# Mutating a nanobody against Q12XB4

Our target was the protein with UniProt accession Q12XB4: MLDFVGLGLFDEKDISLKGLEKIHNADKVYVEFYTSILMGTDLEKMEMLYKKKITVLSREDVEQHAEDWLVDAKDSNVVFLTGGDTMVSTTHVDLRLRAADMGIKTTLIHGASIASAICGLSGLQNYRFGKSVTIPHPYVSNRGVRVVSQTPYDTIKNNIEAGLHTAVFLDIDKDKGYMTVNQAMEILLEVEGKLGEGVMVDRLAVGIARAGSPSPVVKADYIEALRDYYLGGPLHIVVIPAELHFVEAEALVKLAGAPEGILENID

Our starting nanobody, numbered sequentially along its chain, was: EVQLVESGGGVVQPGGSLRLSCAASGFTVSDYYLYWYRQAAGIERELIATIYSYGSHIYVDSVKGRFTISRDNSENTMYLQMNSLRAEDTGLYYCARVKYTYDSQGYRRYYFDHWGQGTLVTVSS

In silico complex, binder last:
Amino acid sequence: MLDFVGLGLFDEKDISLKGLEKIHNADKVYVEFYTSILMGTDLEKMEMLYKKKITVLSREDVEQHAEDWLVDAKDSNVVFLTGGDTMVSTTHVDLRLRAADMGIKTTLIHGASIASAICGLSGLQNYRFGKSVTIPHPYVSNRGVRVVSQTPYDTIKNNIEAGLHTAVFLDIDKDKGYMTVNQAMEILLEVEGKLGEGVMVDRLAVGIARAGSPSPVVKADYIEALRDYYLGGPLHIVVIPAELHFVEAEALVKLAGAPEGILENID
Amino acid sequence: EVQLVESGGGVVQPGGSLRLSCAASGFTVSDYYLYWYRQAAGIERELIATIYSYGSHIYVDSVKGRFTISRDNSENTMYLQMNSLRAEDTGLYYCARVKYTYDSQGYRRYYFDHWGQGTLVTVSS
Repeated sequence: MLDFVGLGLFDEKDISLKGLEKIHNADKVYVEFYTSILMGTDLEKMEMLYKKKITVLSREDVEQHAEDWLVDAKDSNVVFLTGGDTMVSTTHVDLRLRAADMGIKTTLIHGASIASAICGLSGLQNYRFGKSVTIPHPYVSNRGVRVVSQTPYDTIKNNIEAGLHTAVFLDIDKDKGYMTVNQAMEILLEVEGKLGEGVMVDRLAVGIARAGSPSPVVKADYIEALRDYYLGGPLHIVVIPAELHFVEAEALVKLAGAPEGILENID
Repeated sequence: EVQLVESGGGVVQPGGSLRLSCAASGFTVSDYYLYWYRQAAGIERELIATIYSYGSHIYVDSVKGRFTISRDNSENTMYLQMNSLRAEDTGLYYCARVKYTYDSQGYRRYYFDHWGQGTLVTVSS
């Protein structure tokens, strides 16, 4: 039997009681850290609280060699741990399909997802979100040319034109680290300077840090001002609102410190 | 000791090009925000281009598409490529190293802690 267990947002305590019960009854427990990271914990803290040895799987182990460890679930209880909610923003439905082909029963034990947490933290309504996007770290090509992805700009533009908010994930890189809201604002302004389409001009953004922690930071301001705002440590995420409902704008002002002037532009 | 030395200024006709250099010593250019400013006679210094430590760069509207800021980390030098020069681009061009602190509201307050001597650019019609 294969149980997919979501770890939630921040630390080892975010697991559900149902998830913890599955771990306690498991013969083998696997985790992957490549789709998401729990900033408030590490493997040692997880093993101490869960009282189970946990084996870390690489992307290759999960995507290319899944049958090597899935076979254990034919005649024993296997748990597969993922940050957040198991199937949200992952390709792990493929594991469920492969398990079904092998005659392995699967279950989902849900965890809190960042996709829902940003709605609660900002006050923006979940059904008003469009396609999400990740801002990758800029890099220098083999020919010495700085490469900055235009895709985040275009996604935000298209969502705004459709009246939809954009969840903007920020890249994680071994060498360049966790992208901050400040860096993300810099990148969006750089692309605006190249394109000149006005998408980032006088544009509101919401910076969110440490969602799921005891003390998250949520700050809304215009992109140029937010570039200069201190949000503290990782992980950071950005939301770019489109047309705001009155309640959404009021929430950004009262809960995220948005400029009060945004209330004057609402229907 | 921190030093910034500008070079590459000169006299050029409208439509011409110049490349300014800002050679840094006493610090690594990739660790700091670096700015190019210009100052025409009787006018306050105007920020024209910024390169952040992360490598992002921003331009004021009057130079977008004409000026390109860059840096060469191996030579510890920042550059400003100026194309399609106009008479209003005439002035003394400075590079500056920038630091910041946070104010009580949590916003960055930038200040310049070191300046170059400037290099003169004259665009004569």

Nothing was measured at the bench, so every structure and every effect on binding here was a prediction.

## 1. Y to W at position 102

We began in CDR3, where Y to W at position 102 scored below the starting sequence, which remained our working design. Y102 had rested against Y230 in a target loop. With tryptophan, the nanobody had no reliable placement, perhaps because the larger ring fitted poorly.

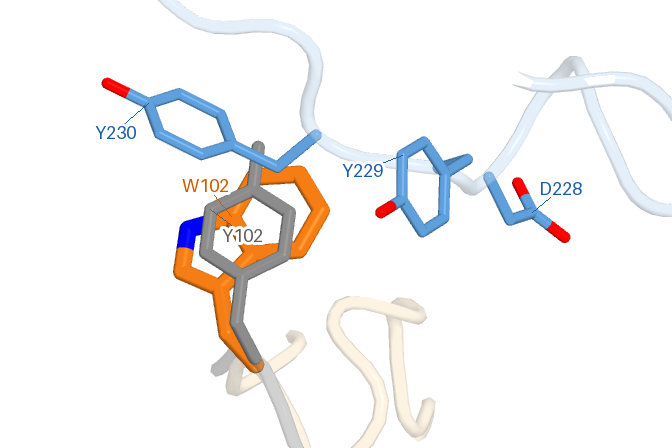
Y to W at position 102, with the old side chain gray, the new one orange, and target residues D228, Y229 and Y230 blue. Throughout, dashed lines are the polar contacts of just the one model drawn; the description keeps to bonds found in a majority of the models.

## 2. I to E at position 58

Over in CDR2, I to E at position 58 scored about level with the working design and was not kept. Isoleucine had only grazed the target's R227, whereas glutamate formed a salt bridge with it. Elsewhere, the binder's Y54 gained a backbone hydrogen bond to target R146, while S56 lost its bond to R146 and gained packing against target E190. The binder's R108 also lost its packing on target N182. These gains and losses may have cancelled.

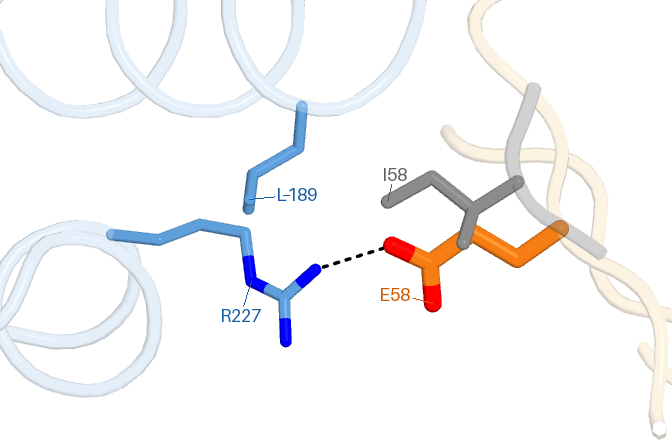
I to E at position 58, with target residues L189 and R227.

## 3. I to M at position 58

The variant with I to M at position 58 scored much the same as the working design. Methionine reached the target's L189, a reasonable hydrophobic partner, but the binder's R108 came away from target N182. Isoleucine stayed.

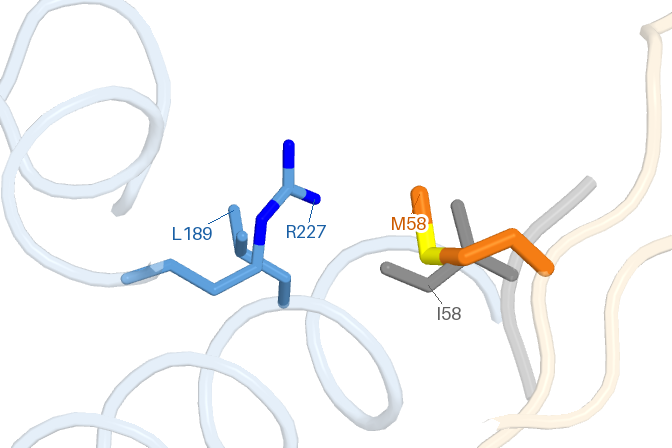
I to M at position 58, beside target residues L189 and R227.

## 4. I to F at position 58

Changing I to F at position 58 scored above the working design, and we carried it forward. The ring lay against E186, L189 and E190 on a target helix, and the binder's S56 gained a hydrogen bond to E186. A broad, rigid ring probably covered this surface better than isoleucine, glutamate or methionine could.

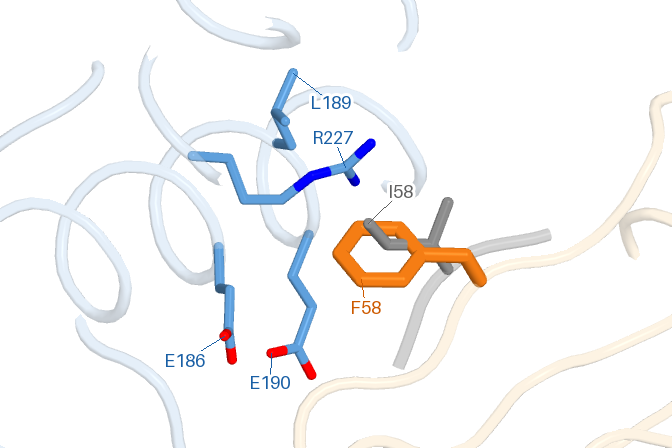
I to F at position 58, with target residues E186, L189, E190 and R227.

## 5. Y to H at position 110

Back in CDR3, Y to H at position 110 scored far below the working design and was dropped. Tyrosine had both packed against the target's D228 and hydrogen-bonded to it. Histidine gave no trustworthy complex, and may have been too short to do both jobs.

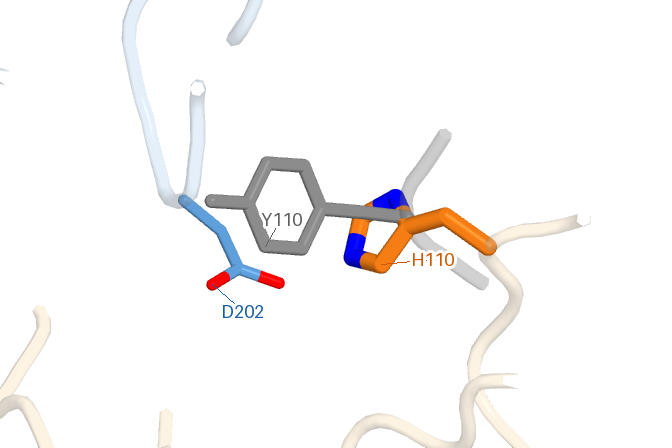
Y to H at position 110, with the old binder overlaid on the new pose and target residue D202 drawn.

## 6. Y to S at position 102

With Y to S at position 102, the nanobody scored far below the working design, so tyrosine stayed. The binding arrangement became uncertain, plausibly because a small serine could not replace the ring's contact with target Y230.

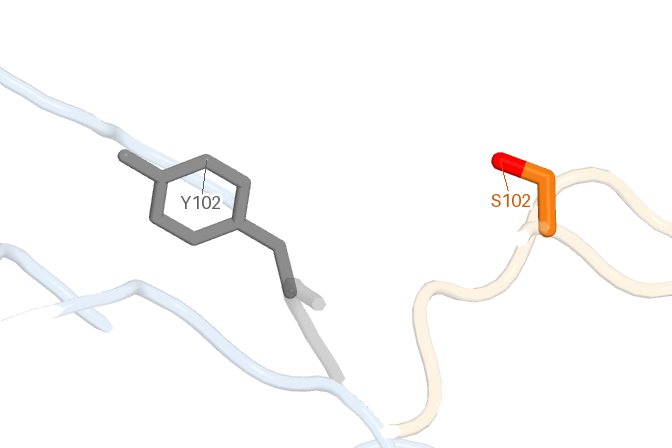
Y to S at position 102, with the old binder overlaid on the new pose and no target residue near enough to draw.

## 7. Y to F at position 102

Next came Y to F at position 102, which scored far below the working design and was discarded. Phenylalanine lacked only the hydroxyl, yet no dependable pose emerged. That suggested the hydroxyl mattered, although tyrosine's packing on target Y230 did not explain why.

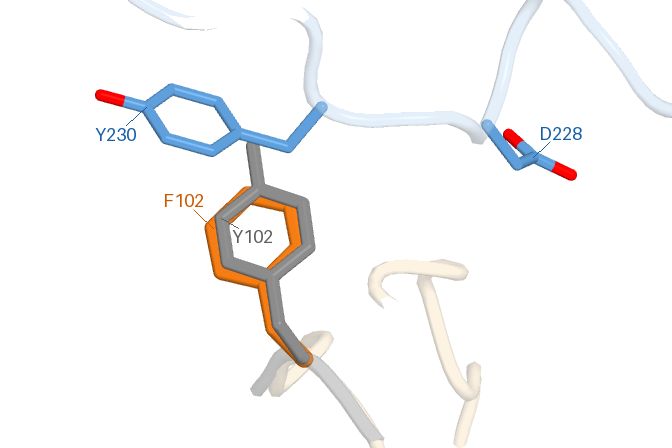
Y to F at position 102, with target residues D228 and Y230.

## 8. Q to S at position 105

The CDR3 mutation Q to S at position 105 scored slightly above the working design and was kept. Both glutamine and serine merely brushed the target's Y229, so the contacts left this small gain unexplained.

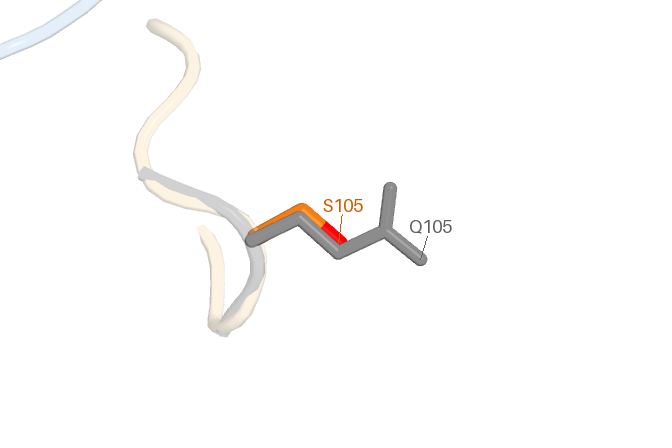
Q to S at position 105, with no target residue close enough to show.

## 9. T to Y at position 50

In CDR2, T to Y at position 50 scored above the working design, and this variant took its place. Threonine had made no consistent target contact, while the longer tyrosine just reached R227. Meanwhile, hydrogen bonds disappeared between binder Y52 and target R227, and between binder S56 and target E190. The contacts alone did not account for the improvement.

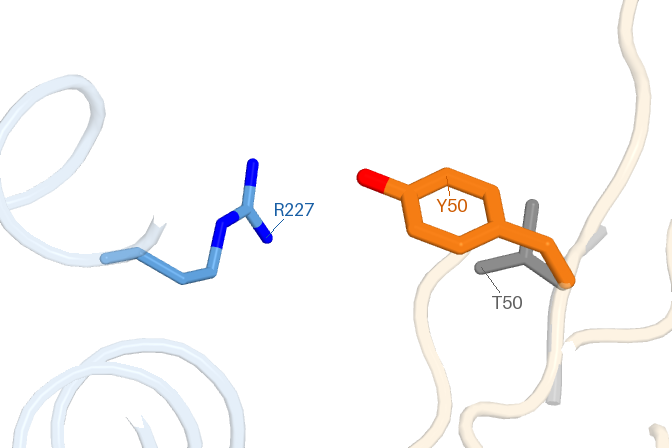
T to Y at position 50, with target residue R227.

## 10. Y to N at position 110

Mutating Y to N at position 110 scored far below the working design, which stood unchanged. The nanobody could no longer be placed with confidence. Asparagine, like histidine, offered hydrogen-bonding groups, so the target's D228 seemed to call for tyrosine's reach and packing surface as well.

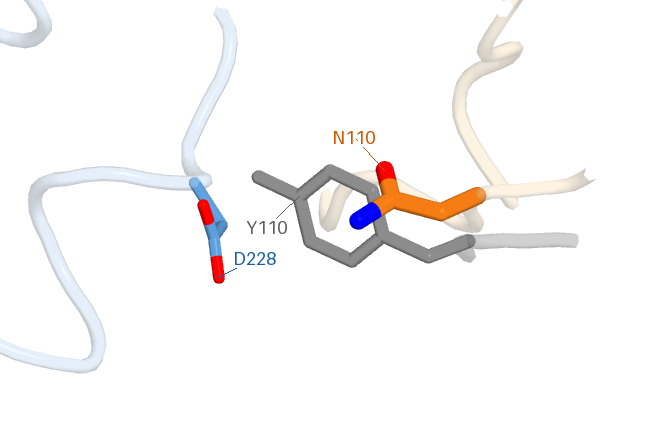
Y to N at position 110, with target residue D228.

## 11. S to N at position 56

The CDR2 variant with S to N at position 56 scored far below the working design and was set aside. Serine had sat against the target's E186 and hydrogen-bonded to it. Asparagine left the pose in doubt, possibly because its longer amide fitted badly where a compact hydroxyl had been.

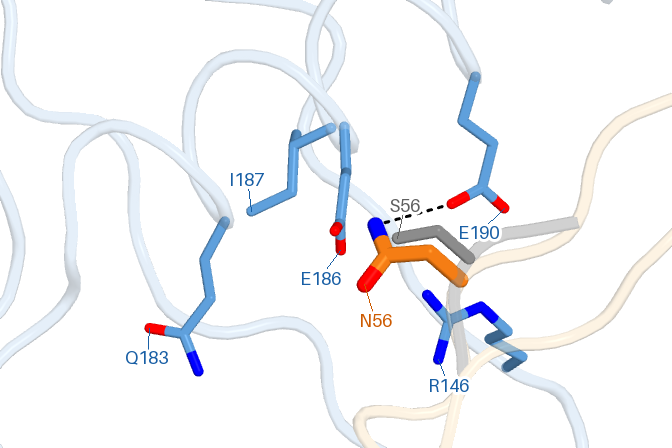
S to N at position 56, with target residues R146, Q183, E186, I187 and E190.

## 12. S to T at position 56

At the same site, S to T at position 56 scored above the working design and was carried forward. Threonine preserved the hydrogen bond and packing with target E186, and added packing against I187 and E190. Its extra methyl group probably filled space along the helix while leaving the hydroxyl in position.

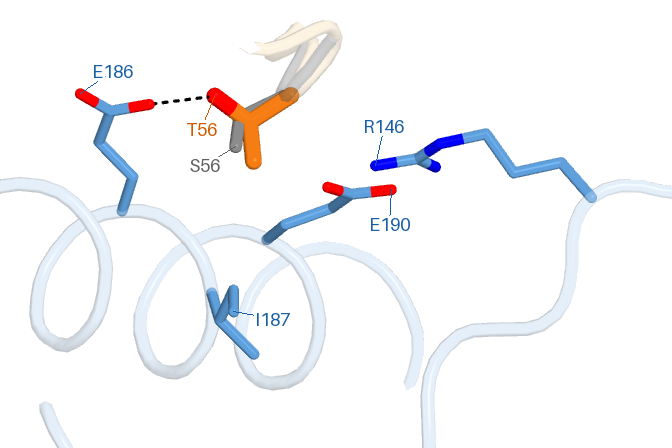
S to T at position 56, with target residues R146, E186, I187 and E190.

## 13. G to K at position 55

Next door, G to K at position 55 scored far below the working design, so glycine remained. By this stage, glycine only skimmed the target's R146. Lysine yielded no convincing complex. Its positive charge may have repelled that arginine, or the CDR2 turn may have needed glycine's backbone freedom.

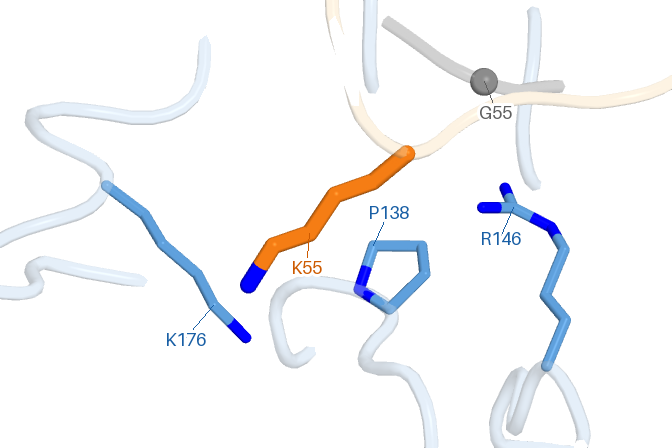
G to K at position 55, with target residues P138, R146 and K176.

## 14. R to K at position 108

In CDR3, R to K at position 108 scored roughly even with the working design and was not adopted. Both residues packed against the target's D228 and made a backbone-to-backbone hydrogen bond with it, though the binder's Y54 lost its packing on target E186. A bond made by the backbone likely helped the site tolerate another long, positive side chain.

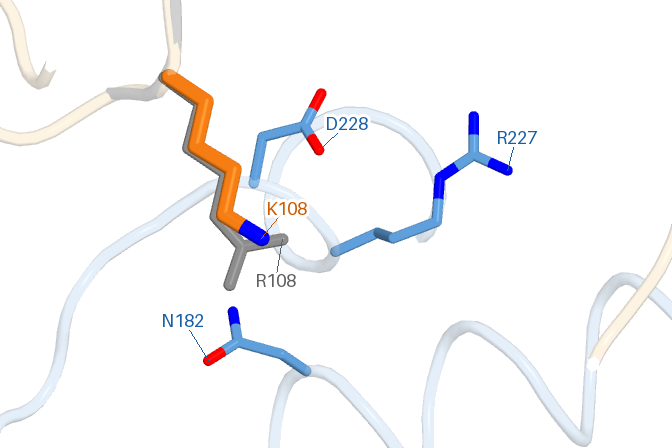
R to K at position 108, with target residues N182, R227 and D228.

## What this target wanted from a binder

The best design combined T to Y at position 50, S to T at position 56, I to F at position 58 and Q to S at position 105. It scored far above the start, with a confidently predicted interface.

Its sequence was: EVQLVESGGGVVQPGGSLRLSCAASGFTVSDYYLYWYRQAAGIERELIAYIYSYGTHFYVDSVKGRFTISRDNSENTMYLQMNSLRAEDTGLYYCARVKYTYDSSGYRRYYFDHWGQGTLVTVSS

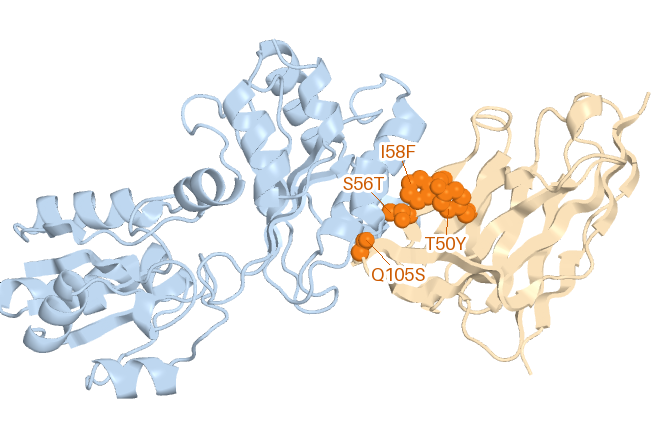
The whole final complex, with the target pale blue, the binder pale orange, and side chains that differ from the start as orange spheres.

So what did the predictions favor? In CDR2, they favored close coverage of the target helix bearing E186, with a compact, hydroxyl-bearing threonine at binder position 56 and an aromatic ring at 58. The binder's Y52 and Y54 also packed on E186, and Y54 hydrogen-bonded to target H137. Tyrosine at 50 and, slightly, serine at CDR3 position 105 helped for unclear reasons.

In CDR3, they favored tyrosine at 102 against target Y230 and at 110 against target D228. The binder's G106 and R108 bonded to the backbone of those same two residues, with lysine tolerated at 108, while its Y107 hydrogen-bonded to target K219 and D221.

The changes to avoid, for predicted binding, were lysine at 55, asparagine at 56, and replacing Y102 or Y110, where even the aromatic substitutes we saw fell short.